The site on this Rrf2 family transcriptional regulator from Pseudomonadota posed a mixed chemical problem. A binder had to cover helical leucine and isoleucine side chains while accommodating an aspartate and an arginine beside them and the polar backbone of nearby loops. All structures and binding changes described here were predicted by computation, and none was observed experimentally.

Target sequence: MRLTRYTDYGLRTLIYLGLKPEGLSTVPEIAACYGISEHHLTKIVGALAHLGHIRTLRGRNGGFSLARK

Starting antibody Fv: VH: EVQLLESGPGLVKPSQTLSLTCTVSGGSVSSIYDAWSWIRQHPGKGLEWIGYILPGLPPNYNPSLKSRVAMSVDTSKNQFSLTLSSVTAADTAVYYCARMFHGIPGFDIWGQGTLVTVSS VL: DIQMTQSPSSLSASVGDRVTIACRASQSVKKLVNWYQQKPGKAPKLLIYAASKLASGVPSRFSGSGSGTDFTLTISSVRPEDFATYFCQQIFMVPLTFGQGTKVDIK

Co-folded model of the target and the binder:
């Protein structure tokens, strides 16, 4: 119930990343595309990273991309 | 290559629970690259998305079915499943399992479909 | 929910004709529209994703275009194997929704 709130952002994030030809994406970038909350998207991105769906890079030019095979 | 096959009863009585299983071969139901979905097609009508599962996250359901639907994954059998409770004649449809690969975000692999008829 | 409305509901075409099918979303879905082909007794087959990208193995006579709310599937020269029902789908938000279908019949 409340724990399943915003889980629809998971697939939307993966779709966005799959269609991007290259480079890293950020939460503001994806949130702007879908018109959704950065705060809630940040939590889902964290879960995707923890589960291995995406790979993150820290730093000023950081972001995330789909996990590699 | 990944292949999907639906299994379950073809006839279900009104008010009972419809239960279907999709067996995944040539790949893993736990793949981090895939979303696993159920989609149904009513006789002579269009397609209705039921829900999807991303491995490790709770399922997402069509709000129109959310109160009656449950989806789950069985990694030991390499399967994912659908239950739909309190069925009526309106639930008569061909039920498909399908995969969305997030590198090509569309349902690129489908099972052959199984007809479920809800009738006395 | 986002409604996807296809037009026409059906059409007749001769082999070699150019066929165009429209799909309109009730609100912007950006380019997040897929097209599927379905033959009787068979599962749908993905043709186009992201409005205009061909799925693997799909002949180049199929093309897609559009962005926002208005999308088009085109078959440049219809072949016998193209007589089928075609569905658009948005994947912009849950629930994922399909158009009602367009049946393409032989004339």
């Amino acid at each position: 119930m409340r724990l399943t709130r915003y889980t629809d952002y998971g697939l939307r994030t993966l779709i966005y990343l799959g269609l991007k030809p290259e480079g890293l994406s950020t939460v503001p970038e994806i949130a702007a595309c879908y018109g959704i909350s950065e705060h809630h998207l940040t939590k889902i991105v964290g879960a995707l990273a923890h589960l291995g769906h995406i790979r993150t890079l820290r730093g000023r030019n950081g972001g995330f991309s789909l996990a590699r095979k | 290559e990944v292949q999907l096959l639906e299994s379950g009863p073809g006839l279900v009585k009104p008010s009972q629970t419809l239960s279907l299983t999709c067996t995944v071969s040539g790949g893993s139901v736990s793949s981090i690259y895939d979303a696993w979905s159920w989609i149904r097609q009513h006789p002579g009508k269009g397609l209705e998305w039921i829900g999807y599962i991303l491995p490790g996250l709770p399922p997402n359901y069509n709000p129109s079915l959310k109160s009656r639907v449950a989806m789950s994954v069985d990694t030991s059998k390499n399967q994912f499943s659908l239950t739909l409770s309190s069925v009526t004649a309106a639930d008569t449809a061909v039920y498909y399992c399908a995969r969305m690969f997030h590198g090509i975000p569309g349902f690129d692999i489908w099972g052959q479909g199984t007809l479920v008829t809800v009738s006395s | 929910d986002i409604q996807m409305t296809q037009s026409p509901s059906s059409l007749s075409a001769s082999v070699g004709d150019r066929v165009t099918i429209a799909c309109r979303a009730s609100q912007s879905v950006k380019k997040l529209v897929n097209w599927y082909q379905q033959k009787p007794g068979k599962a749908p087959k993905l043709l186009i994703y992201a409005a205009s990208k061909l799925a693997s193995g799909v002949p180049s006579r199929f093309s897609g275009s559009g962005s926002g709310t208005d999308f088009t599937l085109t078959i440049s020269s219809v072949r016998p194997e193209d007589f089928a029902t075609y569905f658009c789908q948005q994947i912009f938000m849950v629930p994922l929704t399909f158009g009602q279908g367009t049946k393409v019949d032989i004339k």

Numbering runs sequentially along each chain rather than by an antibody convention. Binder residues are marked VH or VL, and unmarked residues belong to the target. At the start, CDR-H2 lay along T4, T7, L11 and L14, while CDR-H3 and the VL loops surrounded I15 and L19. CDR-H1 reached H53 and R68.

The first mutant combined G to D at VH position 103 with F to S at VL position 92. The glycine had grazed G18, while the phenylalanine had packed against Y34 and hydrogen-bonded to R12 through its backbone. Predicted affinity came out far behind that of the starting design. No reliable binding pose emerged, so losing the aromatic contact or placing a charge near the nonpolar patch were only possible explanations.

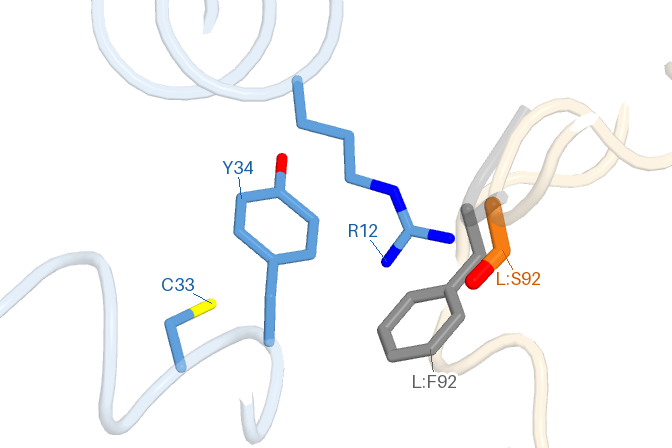
F to S at VL position 92 near R12, C33 and Y34, with the old side chain gray, the new one orange and target residues blue. In every panel, a dashed line is a polar contact in that particular model; the description keeps to bonds found in a majority of the models.

A triple mutant carried P to Y at VH position 58, P to W at VH position 105 and L to P at VL position 32. The original residues had contacted T4 and T7, I15 and L19, and I15 and Y34, respectively. These changes rendered the binder much less potent in the model, and its placement became uncertain. The large rings may have crowded sites that had held compact prolines, and the new proline may have distorted CDR-L1.

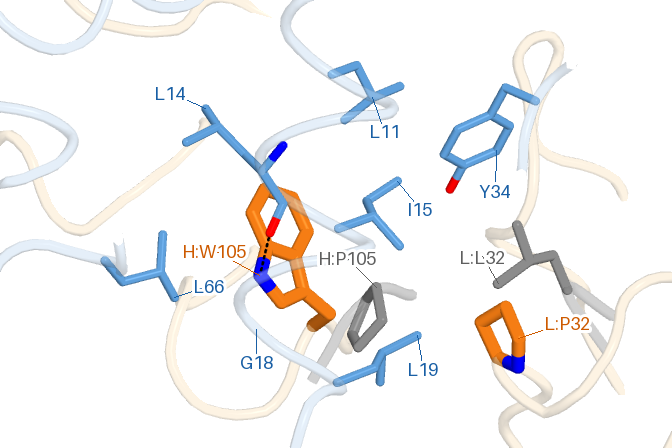
P to W at VH position 105 and L to P at VL position 32, with I15, L19 and Y34.

P to V at VH position 58 was paired with K to Y at VL position 30. The proline had rested on T4 and T7, and the lysine had only brushed C33. The substitutions sharply reduced predicted affinity, leaving no dependable pose. Both mutants lacking VH P58 had now fared poorly, suggesting that its ring might help shape CDR-H2, although neither had changed it alone.

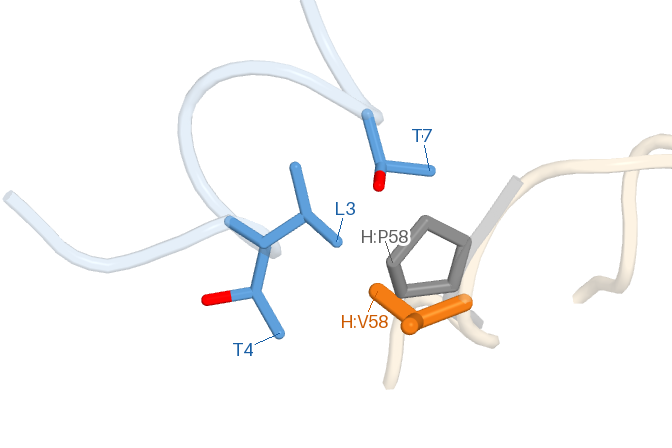
P to V at VH position 58, with L3, T4 and T7.

Another mutant introduced G to H at VH position 56, L to I at VL position 32 and V to E at VL position 94. The glycine had lain at the edge of L51, the leucine against I15 and Y34, and the valine against D8. There was reason to expect much weaker binding. VH H56 packed on L51 and VL I32 added L19, but VL E94 brought a negative charge close to D8. Repulsion plausibly contributed, along with CDR-H2 losing contacts to T4, D8 and G10.

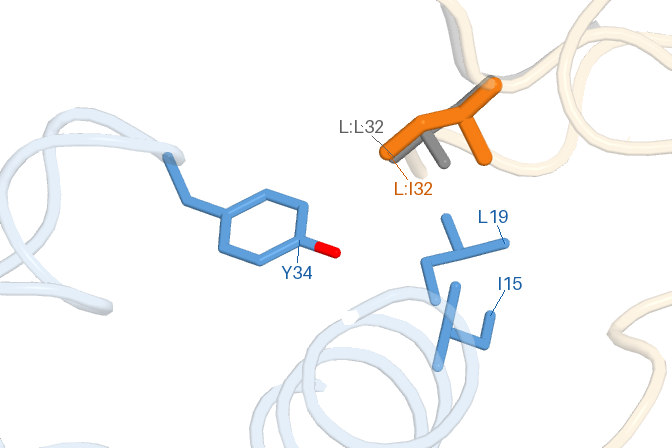
L to I at VL position 32, with I15, L19 and Y34.

L to V at VH position 54 came with L to T at VL position 32. The VH leucine had covered G10, L11 and L14, and the VL leucine I15 and Y34. Set against the best design so far, still the starting one, computed affinity fell far behind. The complex could not be modelled with confidence, but the shorter, beta-branched side chains may have left nonpolar surface uncovered.

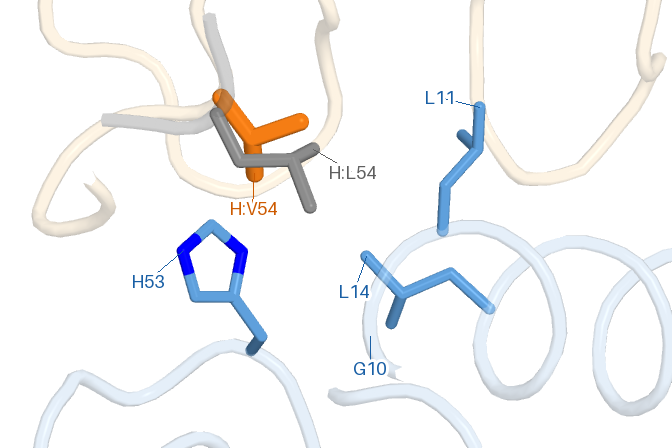
L to V at VH position 54, with G10, L11, L14 and H53.

Two VH substitutions followed, I to Y at position 32 and N to Y at position 60. The isoleucine had packed on G52 and H53, with a backbone hydrogen bond to H53, and the asparagine had touched D8 and hydrogen-bonded to T7. The pair made the binder less potent in the prediction. VH Y32 preserved the old contacts, whereas VH Y60 lay against T4, T7 and D8 without the hydrogen bond. VH P58 traded its packing for a backbone bond to T7, so the bulkier neighbor may have shifted the loop unfavorably.

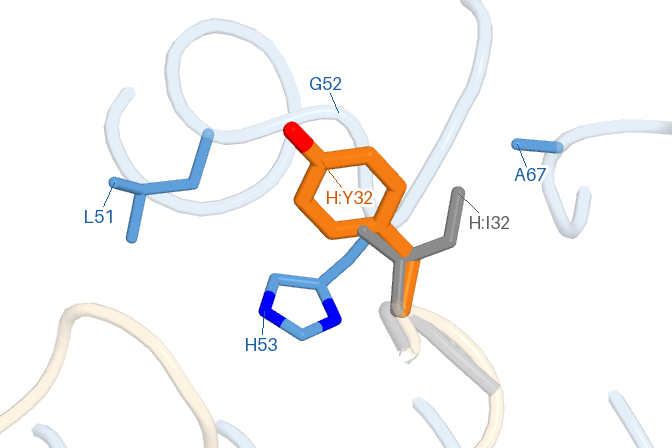
I to Y at VH position 32, with L51, G52, H53 and A67.

The next mutant joined Y to K at VH position 52, L to I at VH position 54 and I to V at VL position 91. The tyrosine had contacted L11, the leucine G10, L11 and L14, and the isoleucine I15. Together the substitutions greatly reduced modelled affinity and gave no trustworthy pose. A charge beside L11 would be costly to bury, and the other changes may have loosened the surrounding fit.

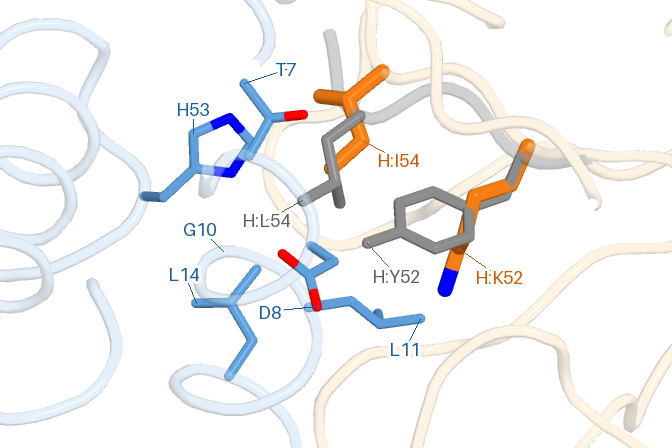
Y to K and L to I at VH positions 52 and 54, overlaid on the earlier pose near G10, L11 and L14.

H to F at VH position 102 was combined with P to T at VH position 105 and V to M at VL position 94. The histidine had touched L14 and L66, the proline I15 and L19, and the valine D8. Binding was expected to be stronger, and this mutant became the best design so far, with all three substitutions carried forward. The old partners of these positions were retained, while VH F102 and VL M94 each reached L11 and VH T105 added G18. Although VH M100 lost L11, fuller nonpolar coverage of the helix was a likely reason for the gain, which could not be assigned to one substitution.

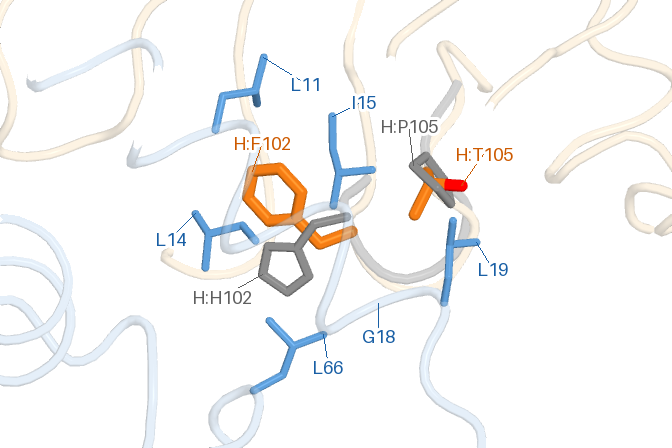
H to F and P to T at VH positions 102 and 105, with L11, L14, I15, G18, L19 and L66.

On this background, VL received K to P at position 53, F to T at position 92 and L to D at position 96. The lysine had skimmed L19, the phenylalanine had engaged R12 and Y34, and the leucine had made no persistent contact. Predicted affinity came out well behind the best design so far. VL D96 formed a salt bridge with R12, but VL T92 lost the backbone hydrogen bond and scarcely reached Y34, and VL P53 had no stable contact. The new ion pair apparently could not offset those losses and the cost of desolvating its charges.

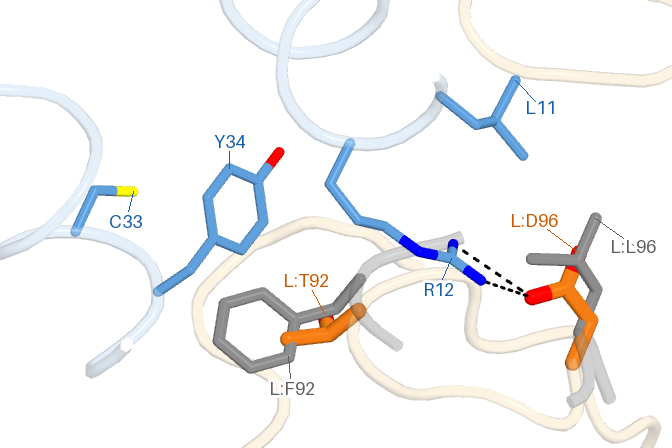
F to T and L to D at VL positions 92 and 96, with L11, R12, C33 and Y34.

A further mutant carried I to L at VH position 32, A to E at VH position 35 and L to F at VH position 54. The isoleucine had packed and hydrogen-bonded at H53, the alanine had just reached L11, and the leucine had covered G10 and L14. The binder was rendered far less potent in the model, with no convincing pose. A glutamate near L11 or an oversized ring against the helix could each have been responsible.

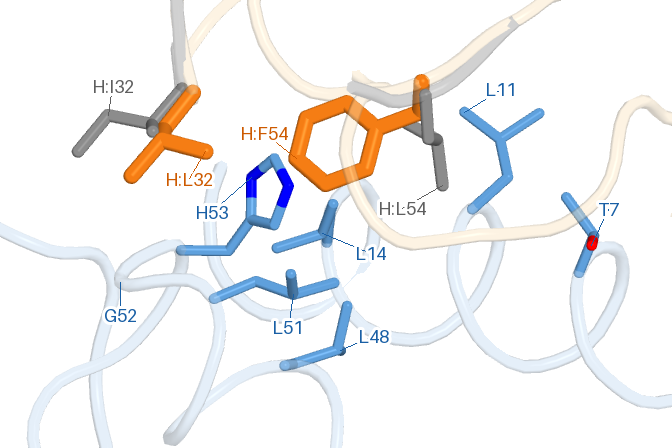
L to F and I to L at VH positions 54 and 32, overlaid on the earlier pose near L11, L14, L51 and H53.

Also in VH, Y to L at position 33 accompanied Y to H at position 52 and L to Q at position 57. VH Y33 had lain along A67, R68 and K69, bonding to the backbone of the latter two. VH Y52 had packed on L11 and bonded to the T7 backbone, and VH L57 had contacted Y6, I44 and L51. The substitutions severely reduced predicted affinity, and the binding mode was unresolved. Removing both tyrosine hydroxyls and making a nonpolar contact polar probably cost both hydrogen bonds and packing.

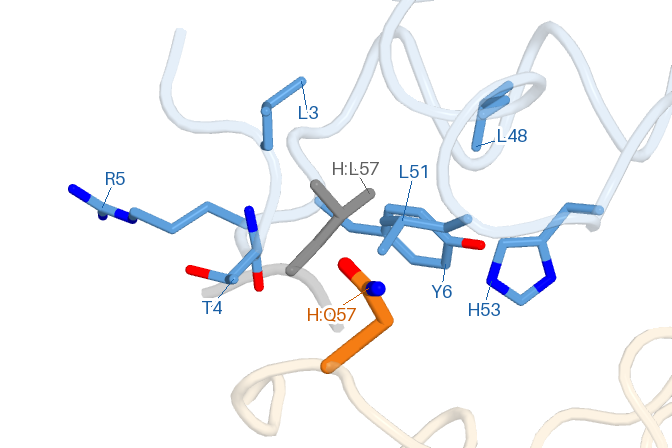
L to Q at VH position 57, with Y6, L48, L51 and H53.

P to N at VH position 55 was tested with G to T at VH position 103. The proline had packed on H53 and bonded to it through the backbone, and the glycine had made only marginal contact with G18. There was reason to expect stronger binding, and both substitutions were kept in the new best design so far. VH N55 retained the hydrogen bond without the packing, and VH T103 lightly touched G18 and L66. Elsewhere, VH N60 regained D8 and VL A50 regained L19, while hydrogen bonds to T4 and K69 disappeared. These small exchanges did not clearly explain the improvement.

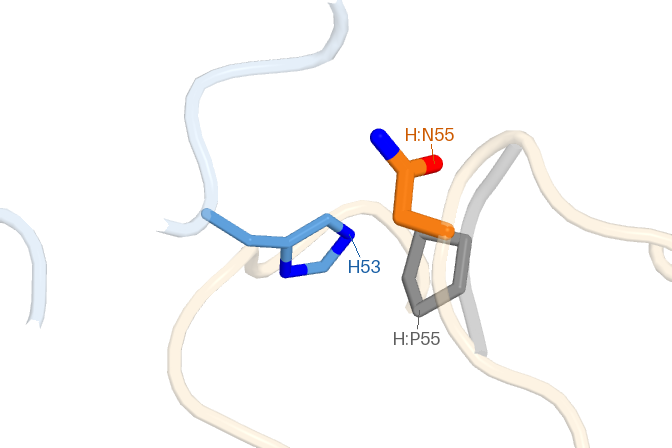
P to N at VH position 55, beside H53.

M to D at VH position 100 was then paired with K to G at VL position 30. The methionine had packed against I15 and the lysine against C33. The mutant's computed affinity trailed the best design so far by a wide margin, and no pose was well supported. Aspartate would be a poor partner for I15, while glycine would remove the side chain that had met C33.

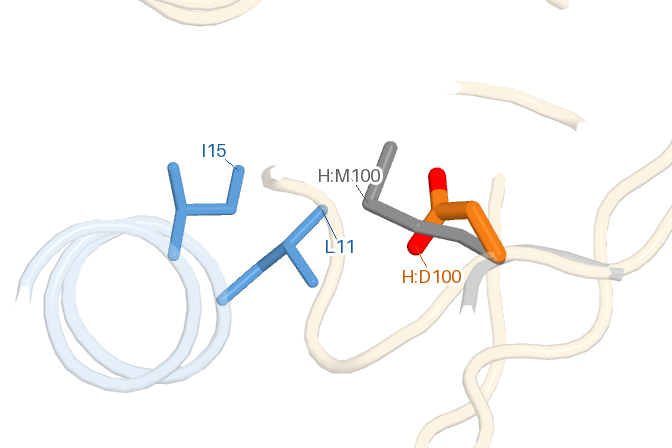
M to D at VH position 100, overlaid on the earlier pose near L11 and I15.

Another combination comprised Y to W at VH position 33, Y to Q at VH position 52 and I to P at VL position 91. The tyrosines had bonded to the backbones of R68 and T7 and packed on the A67 to K69 loop and L11, respectively, while the isoleucine had contacted I15. The changes made the binder much less potent by prediction, without a credible pose. Neither tryptophan nor glutamine would reproduce tyrosine's hydrogen-bond geometry, and proline may have bent CDR-L3.

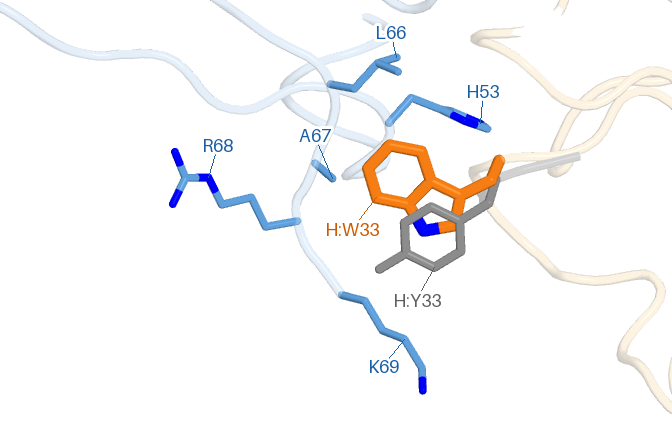
Y to W at VH position 33, overlaid on the earlier pose near A67, R68 and K69.

Y to D at VH position 52 came with F to Y at VL position 92. The tyrosine had engaged T7 and L11, and the phenylalanine R12 and Y34. The substitutions strongly reduced predicted affinity, again leaving the pose uncertain. Aspartate would replace a ring on L11 with a charge not far from D8, which seemed the more disruptive change, though the added VL hydroxyl may also have mattered.

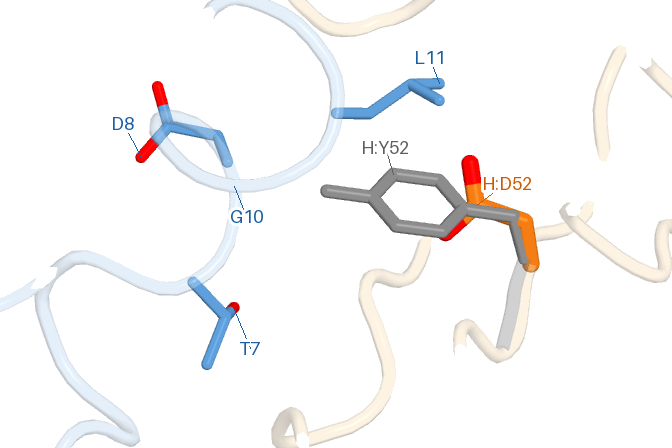
Y to D at VH position 52, overlaid on the earlier pose near T7, D8, G10 and L11.

Y to I at VH position 33 was combined with T to L at VH position 105 and L to H at VL position 32. The tyrosine had held the A67 to K69 loop, the threonine had met I15 and L19, and the leucine Y34. Binding was expected to be far weaker, and no placement was secure. Isoleucine could not supply the side-chain hydrogen bond to R68, and the other replacements may have fitted their nonpolar neighbors poorly.

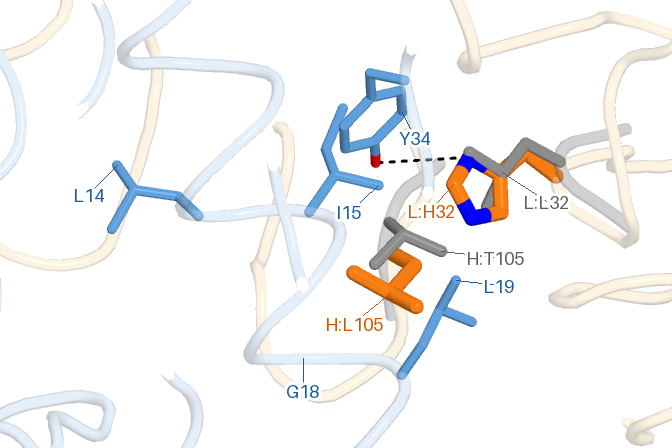
T to L at VH position 105 and L to H at VL position 32, with I15, L19 and Y34.

N to V at VH position 60 was joined by T to I at VH position 105 and I to F at VL position 91. The asparagine had bonded to T7 and touched D8, the threonine had contacted I15 and L19, and the isoleucine I15. Modelled affinity came out far behind the best design so far. VH V60 packed on T7 without a hydrogen bond, VH I105 added G18, and VL F91 remained on I15. However, VH M100 lost I15, VH L54 lost L11 and VH P58 lost T7, suggesting that extra bulk had displaced existing packing.

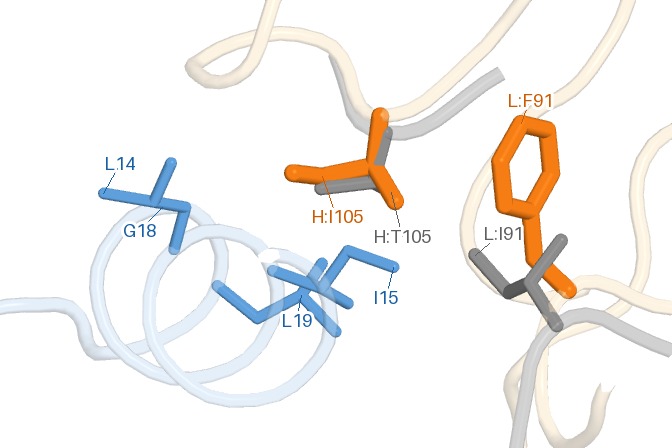
T to I at VH position 105 and I to F at VL position 91, with L14, I15, G18 and L19.

The best design overall carried VH N55, F102, T103 and T105 together with VL M94. Its interface was modelled with confidence, and its predicted binding was far better than that of the start.

Final design: VH: EVQLLESGPGLVKPSQTLSLTCTVSGGSVSSIYDAWSWIRQHPGKGLEWIGYILNGLPPNYNPSLKSRVAMSVDTSKNQFSLTLSSVTAADTAVYYCARMFFTITGFDIWGQGTLVTVSS VL: DIQMTQSPSSLSASVGDRVTIACRASQSVKKLVNWYQQKPGKAPKLLIYAASKLASGVPSRFSGSGSGTDFTLTISSVRPEDFATYFCQQIFMMPLTFGQGTKVDIK

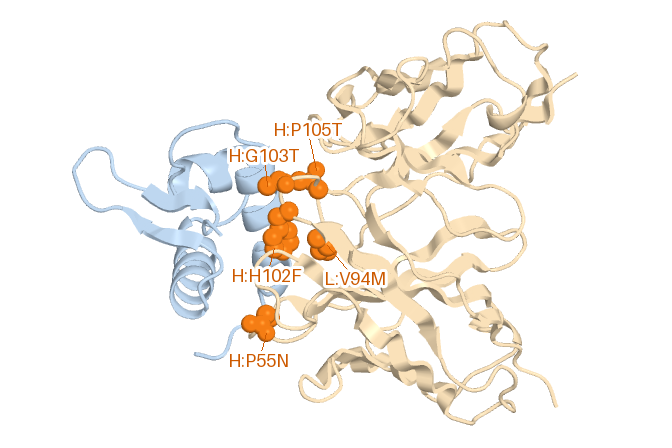
The final complex, with the target pale blue, the binder pale orange and side chains differing from the start as orange spheres.

The predictions favored close nonpolar coverage of L11, L14, I15 and L19. VH L54, VH F102 and VL M94 supplied it around L11, and VH M100, VL I91 and the compact VH T105 around I15. VL Y49 and VL A50 met L19, VH L57 met L51, and VL L32 and VL F92 met Y34. At the rim, the favored design paired hydrogen bonds with packing: tyrosines at VH positions 33 and 52 reached the R68 and T7 backbones, and VH N60 bonded to T7 alongside VH P58. Backbone bonds linked VH I32 and VH N55 to H53, and VL F92 to R12.

Because substitutions were always made in groups, preferences at single positions remained inferences. The predictions argued against charges beside the nonpolar patch, an acid facing D8, side chains larger than threonine at VH position 105, and new prolines in the VL loops. They also favored keeping VH Y33, Y52, L54 and N60 and VL L32, I91 and F92, since every mutant that replaced one was predicted to bind more weakly.